Substitutions in a nanobody against an Mrr-like domain protein

The target was the restriction system protein Mrr-like N-terminal domain-containing protein from Paenibacillus thiaminolyticus.

Target sequence: MGSMLKLPSNEVTAGMLVMMLYFLKNGLPSKDAYQKLADRLGLSAAQRNARMHRDQRLHWENRVQQAVRLLRDLGYLQPYVPGKNRGYWELSDEARALFDRIASVTA

Starting nanobody, numbered sequentially along the chain: QLQLVESGGGLVQAGGSMRLSCAASGSLSSYINGWHRQAPGKQRELVAAILKNASAYDDSVKGRFTISRDNTKNTVYLQMNSLKVEDTAVYYCARSRILLFRSLYWGQGTQVTVSS

The two are predicted to dock like this:
């Protein structure tokens, strides 16, 4: 039996989101992020459309929300600001500085 | 201790293609692998990254470069097509933990020179 309901782990999903956000000039609307992450991680139609029990939320969207929570706990995303960034994900200034620091190794 | 060794660089005409390889002395699975480049007088920049089978690219190379990984050979590749003079740089491969960039490892680099 294929693992049609086996989704990428929270860590892999979080890693891909960080990779995507690092290369963007701007953040990413959450609606767009679900699809873009699914595309990048090669999810099948079954994986994208499987729903959680009775509450009708997609399993995939729940997994992405868990990854976002992980990134926020680490301080890697801009904090939520009511009225400004609802449904919008962007790397924190601290995370960008950390990832850019990688490029400072010159010999 | 993990070692990363880049190879495949050299001189190429603009418009040409080149494939870089990064051989690792240990496992690359479960990590982010990246290719960075450093042009003369510039800071090193990340141009491509891969996690599992998913990849991401800087806009300057998107559509021209492809990162891939063979976990059975512990090797990461960068296929570079439609090369431009501005792609001239030393290219380094890197491995890092997804959420702890303090565990970053680098190779020695391989020179890519694109002539007009």
């Amino acid at each position: 039996m294929g693992s049609m309901l086996k989704l990428p782990s929270n860590e892999v999903t979080a890693g891909m989101l960080v990779m995507m956000l690092y290369f963007l000039k701007n953040g990413l609307p959450s609606k767009d992020a679900y699809q873009k992450l699914a595309d990048r991680l090669g999810l099948s139609a079954a994986q994208r459309n499987a729903r959680m029990h009775r509450d009708q939320r997609l399993h995939w969207e729940n997994r992405v929300q868990q990854a976002v929570r992980l990134l926020r706990d680490l301080g890697y995303l801009q904090p939520y600001v009511p009225g400004k960034n609802r449904g919008y994900w962007e790397l924190s200034d601290e995370a960008r500085a950390l990832f850019d620091r990688i490029a400072s190794v010159t010999a | 201790q993990l070692q990363l060794v880049e190879s495949g660089g050299g001189l190429v005409q603009a418009g040409g293609s080149m494939r870089l390889s990064c051989a690792a002395s240990g496992s690359l699975s479960s990590y982010i692998n990246g290719w960075h480049r450093q042009a003369p007088g510039k800071q090193r920049e990340l141009v491509a990254a891969i996690l599992k089978n998913a990849s991401a690219y800087d806009d300057s190379v998107k559509g021209r470069f492809t990162i891939s990984r063979d976990n059975t050979k512990n090797t990461v590749y960068l296929q570079m097509n439609s090369l431009k003079v501005e792609d001239t740089a030393v290219y380094y491969c890197a491995r890092s933990r997804i959420l702890l960039f303090r565990s970053l490892y680098w190779g020695q680099g391989t020179q890519v020179t694109v002539s007009s």

All structures and binding outcomes here were computed predictions, not measurements.

Design 1. The L51I, S55T, I98V variant was set against the starting baseline, and its predicted binding was inferior. In the binder's CDR2, L51 had rested against target V12, G15 and M19, and the S55 backbone had hydrogen-bonded to target R40. In CDR3, I98 had met target E11. The variant could not be placed reliably, and no single substitution could be blamed.

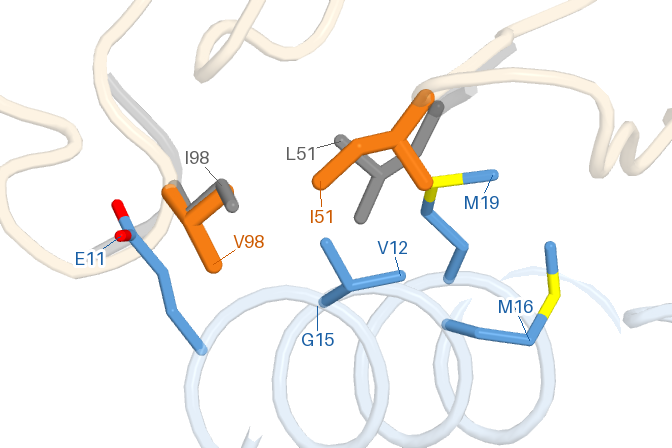
L51I and I98V near target E11, V12, G15 and M19, with old side chains gray, new ones orange and target residues blue. The close-ups each come from a single predicted structure, whose polar contacts are dashed; the description keeps to bonds found in a majority of the models.

Design 2. What I50Y, S55T and A56G did to modeled binding was weaken it. Binder I50 had only grazed target M19, while A56 had nestled against target M19 and F23. Glycine may have given up that contact and loosened CDR2, but the modeled complex was uncertain, and the other substitutions could also have mattered.

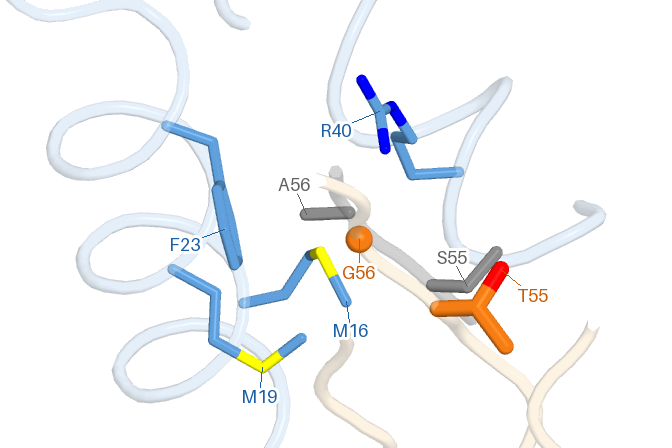
A56G and S55T with target M16, M19, F23 and R40.

Design 3. L51I was tried alone; binding dropped, per the model. No dependable arrangement emerged to show how isoleucine met target V12, G15 and M19. It branches closer to the backbone than leucine, a shape that may have fitted poorly with the rest of the starting sequence.

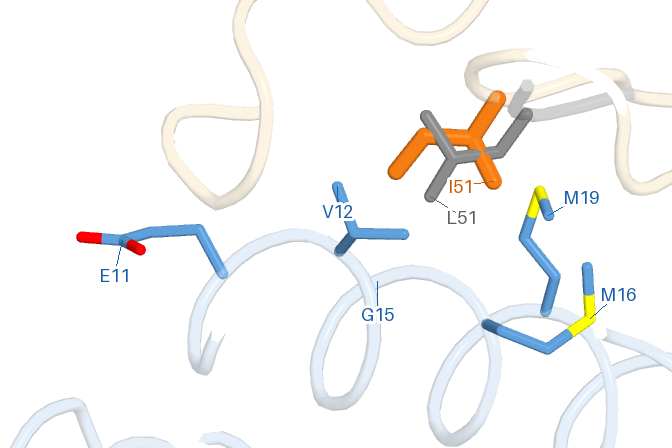
L51I with target V12, G15, M16 and M19.

Design 4. Compared with the baseline, the D58V variant was predicted to bind less well. D58, in the binder's CDR2, had lain against target F23. Valine might seem a better partner for an aromatic ring, but its placement was unresolved, and the contacts did not explain the loss.

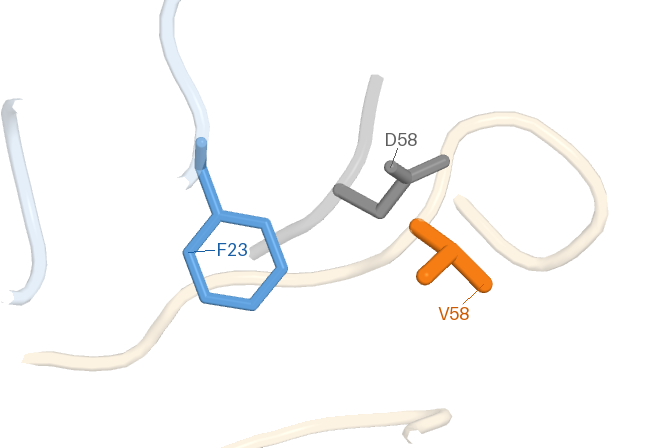
D58V beside target F23.

Design 5. K52D left predicted binding about as it was. Both lysine and aspartate at this CDR2 position touched target V12, which suggested that charge mattered little beside that nonpolar residue. The baseline kept K52.

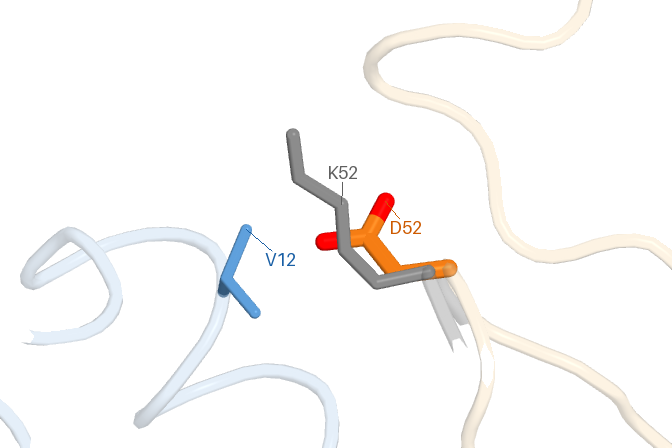
K52D beside target V12.

Design 6. A49D, A54F and S55D were tried together; modeled binding fell sharply. Binder A49 had sat against target M19, and A54 had brushed target M16, M19, R40 and L41. No convincing complex resulted. Burying a charge beside methionine or crowding in a phenyl ring could each be costly, though their effects were not separated.

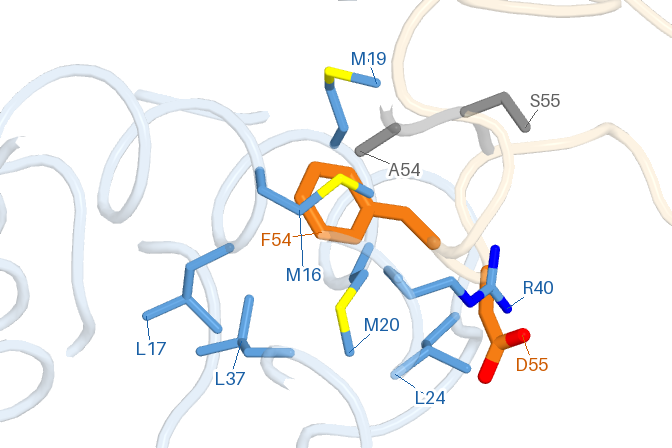
A54F and S55D laid onto the earlier design's pose, with target M16, M19, M20 and R40.

Design 7. The L51I, A54G, I98V variant was set against the baseline, and its predicted binding was superior. Binder I51 kept the contacts with target V12, G15 and M19 and added M16. Binder V98 reached target A14 and G15 as well as E11, while G54 skimmed the same residues as alanine had. Since L51I had hurt in designs 1 and 3, context evidently mattered; glycine perhaps let CDR2 settle differently. All three substitutions were carried forward as the new baseline.

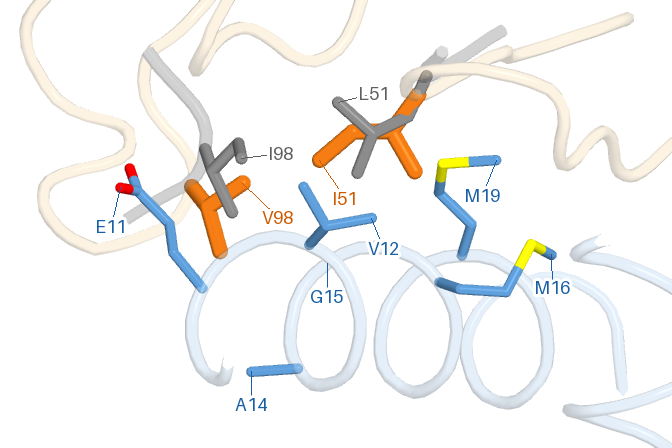
L51I and I98V with target E11, V12, A14, G15, M16 and M19.

Design 8. What I51A did to predicted binding was weaken it greatly. Binder I51 had spanned target V12, G15, M16 and M19 along a helix face. Alanine was probably too short to cover that surface, especially over a glycine, and the binder's position became uncertain.

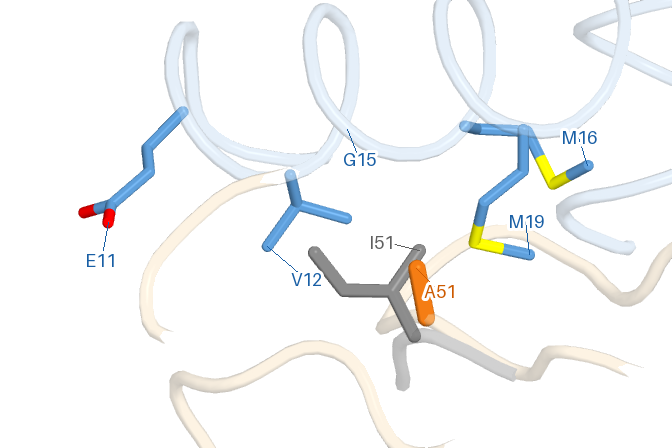
I51A laid onto the earlier design's pose, with target V12, G15, M16 and M19.

Design 9. A56F was tried; binding dropped steeply, per the model. The methyl group of binder A56 had fitted against target M19 and F23. Phenylalanine often pairs well with such residues, but no clear binding mode emerged, suggesting there was no room for a ring.

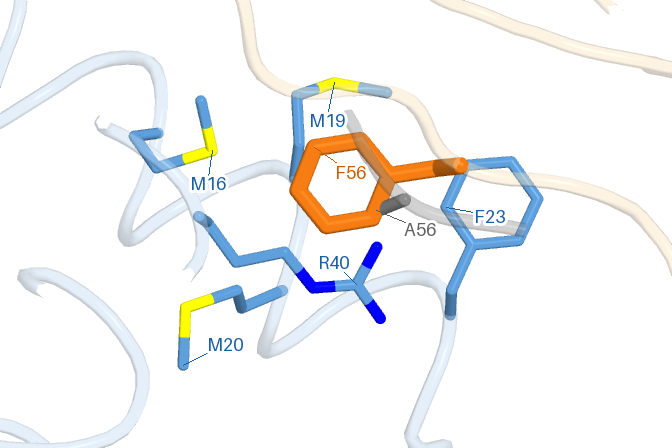
A56F with target M16, M19, M20, F23 and R40.

Design 10. Against the baseline, the A56L variant was far inferior in predicted binding. Leucine offered target M19 and F23 a more flexible partner than phenylalanine, yet this complex was also poorly defined. Together, the two results pointed to a size limit at binder position 56.

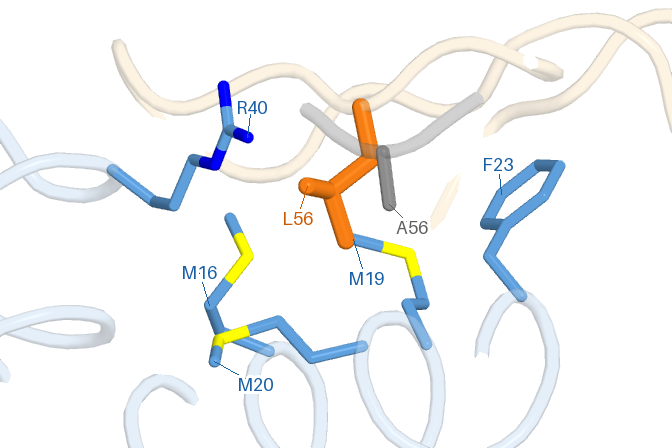
A56L with target M16, M19, M20, F23 and R40.

Design 11. S55W left modeled binding essentially unchanged. The binder's backbone hydrogen bond to target R40 persisted, and the tryptophan also leaned on that arginine without evident benefit. A bond made through the backbone could explain why so different a side chain was tolerated. The baseline kept S55.

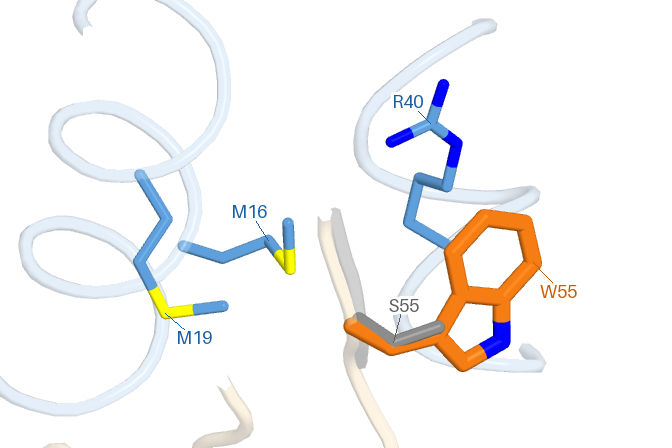
S55W with target M16, M19 and R40.

Design 12. G54M was tried; computed binding fell heavily. Binder G54 had lain just within reach of target M16, M19, R40 and L41, and the variant found no trustworthy fit. Light contact need not mean spare room: methionine may have crowded the target or restricted a turn that glycine allowed.

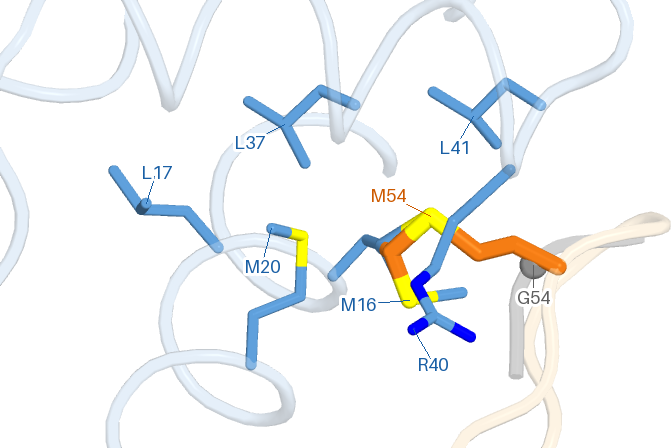
G54M with target M16, M20, L37, R40 and L41.

Design 13. The D58P variant was compared with the baseline, and its predicted binding was far inferior. Whether the contact with target F23 survived was unclear. Proline constrains the backbone and lacks an amide hydrogen, but valine had also fared poorly, so the binder's aspartate itself may have supported the local shape.

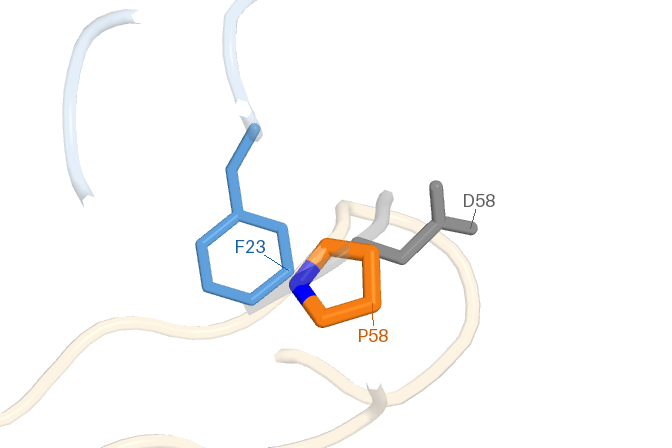
D58P beside target F23.

Design 14. What I51V did to expected binding was weaken it severely. Valine keeps isoleucine's branching but is a carbon shorter, and the model could no longer seat the binder with confidence. As with alanine, the likely problem was too little reach across target V12, G15, M16 and M19.

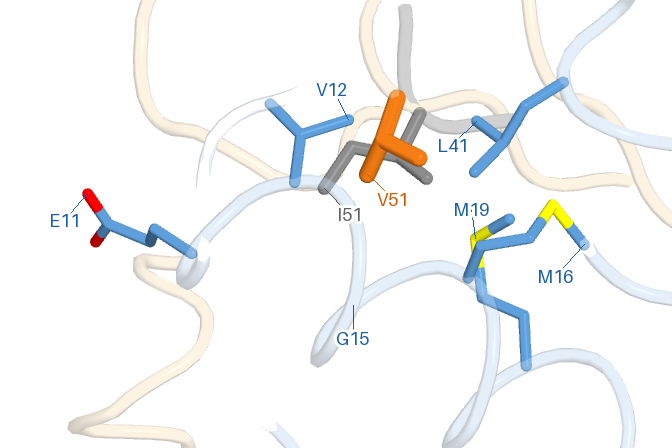
I51V with target V12, G15, M16 and M19.

Design 15. F101L was tried; binding rose, per the model. In the baseline, F101 of the binder's CDR3 had touched target V18, Y76, L98 and F99, whereas leucine retained only Y76 and F99. The contacts alone did not explain the gain, though a smaller, more adaptable hydrophobic side chain may have fitted with less strain. F101L joined the baseline.

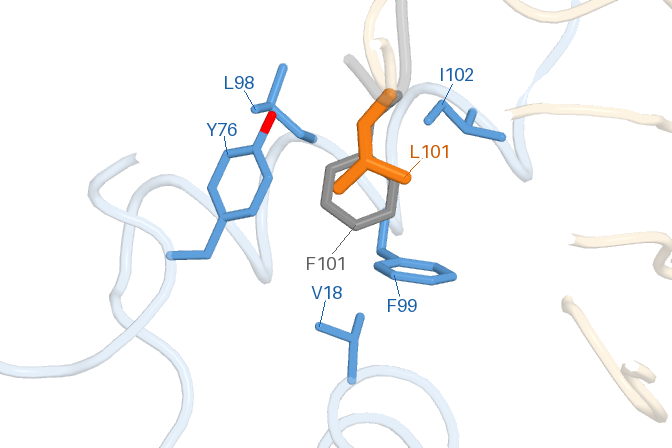
F101L with target V18, Y76, L98 and F99.

Design 16. Set against that baseline, the I32L, N53T, Y57M variant had far inferior predicted binding. Binder I32, in CDR1, had pressed against target M19, while in CDR2, N53 had hydrogen-bonded to the backbone of target L41 and Y57 had grazed target F23. Altered packing or loss of that bond was plausible, but the complex was too uncertain to tell.

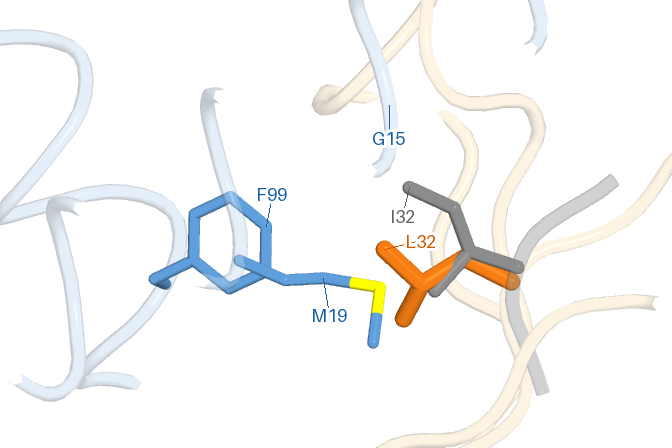
I32L with target G15, M19 and F99.

Design 17. What L100N did to predicted binding was strengthen it. Binder L100, in CDR3, had made no lasting contact, and asparagine only brushed target Y76. Elsewhere, binder I32 gained contact with target G15, the L101 backbone hydrogen-bonded to target Y76, and binder R102 formed a salt bridge with target E94, while the bridge from binder R97 to target E11 was lost. The polar residue may have helped indirectly by rearranging CDR3. L100N was kept.

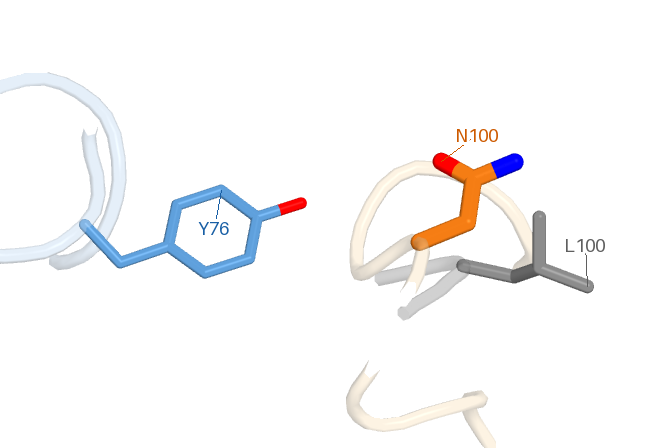
L100N beside target Y76.

Design 17 was the best overall, carrying L51I, A54G, I98V, L100N and F101L. It was predicted to bind far better than the starting nanobody, and its interface was modeled with confidence.

Final sequence: QLQLVESGGGLVQAGGSMRLSCAASGSLSSYINGWHRQAPGKQRELVAAIIKNGSAYDDSVKGRFTISRDNTKNTVYLQMNSLKVEDTAVYYCARSRVLNLRSLYWGQGTQVTVSS

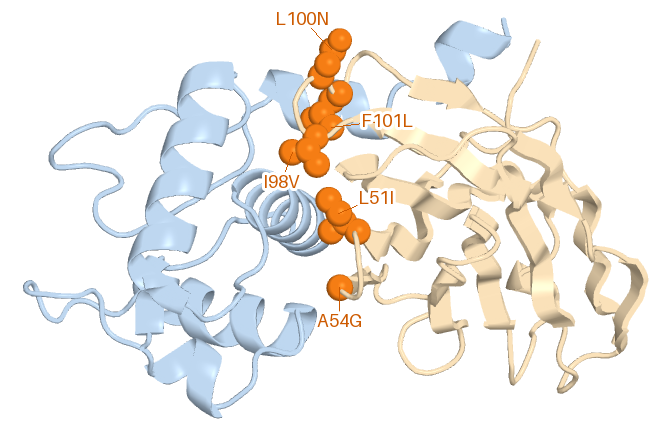
The whole final complex, with the target pale blue, the binder pale orange and the side chains that differ from the start as orange spheres.

The predictions favored closely fitted nonpolar side chains against the target's helical surface from V12 to F23, where binder I32, A49, I51 and A56 converged on target M19. Binder position 51 called for a full-sized aliphatic residue, with isoleucine favored only in the company of G54 and V98. Small residues suited positions 54 and 56, and aspartate was preferred at 58. Binder N53 and the S55 backbone supplied hydrogen bonds to target L41 and R40, respectively, while K52D and S55W made little difference.

In CDR3, the favored design placed V98 against target A14 and G15, L99 against target E11 and L70, and L101 against target Y76, L98 and F99, with polar N100 between the leucines and R102 paired with target E94. The binder's framework completed the interface, with L46 on target Y22, F23 and F99, and H36, R44 and W106 on target I102. The predictions argued against shortening binder residue 51, adding bulk at 54 or 56, or putting valine or proline at 58. Overall, they favored a matching shape over extra hydrophobic bulk.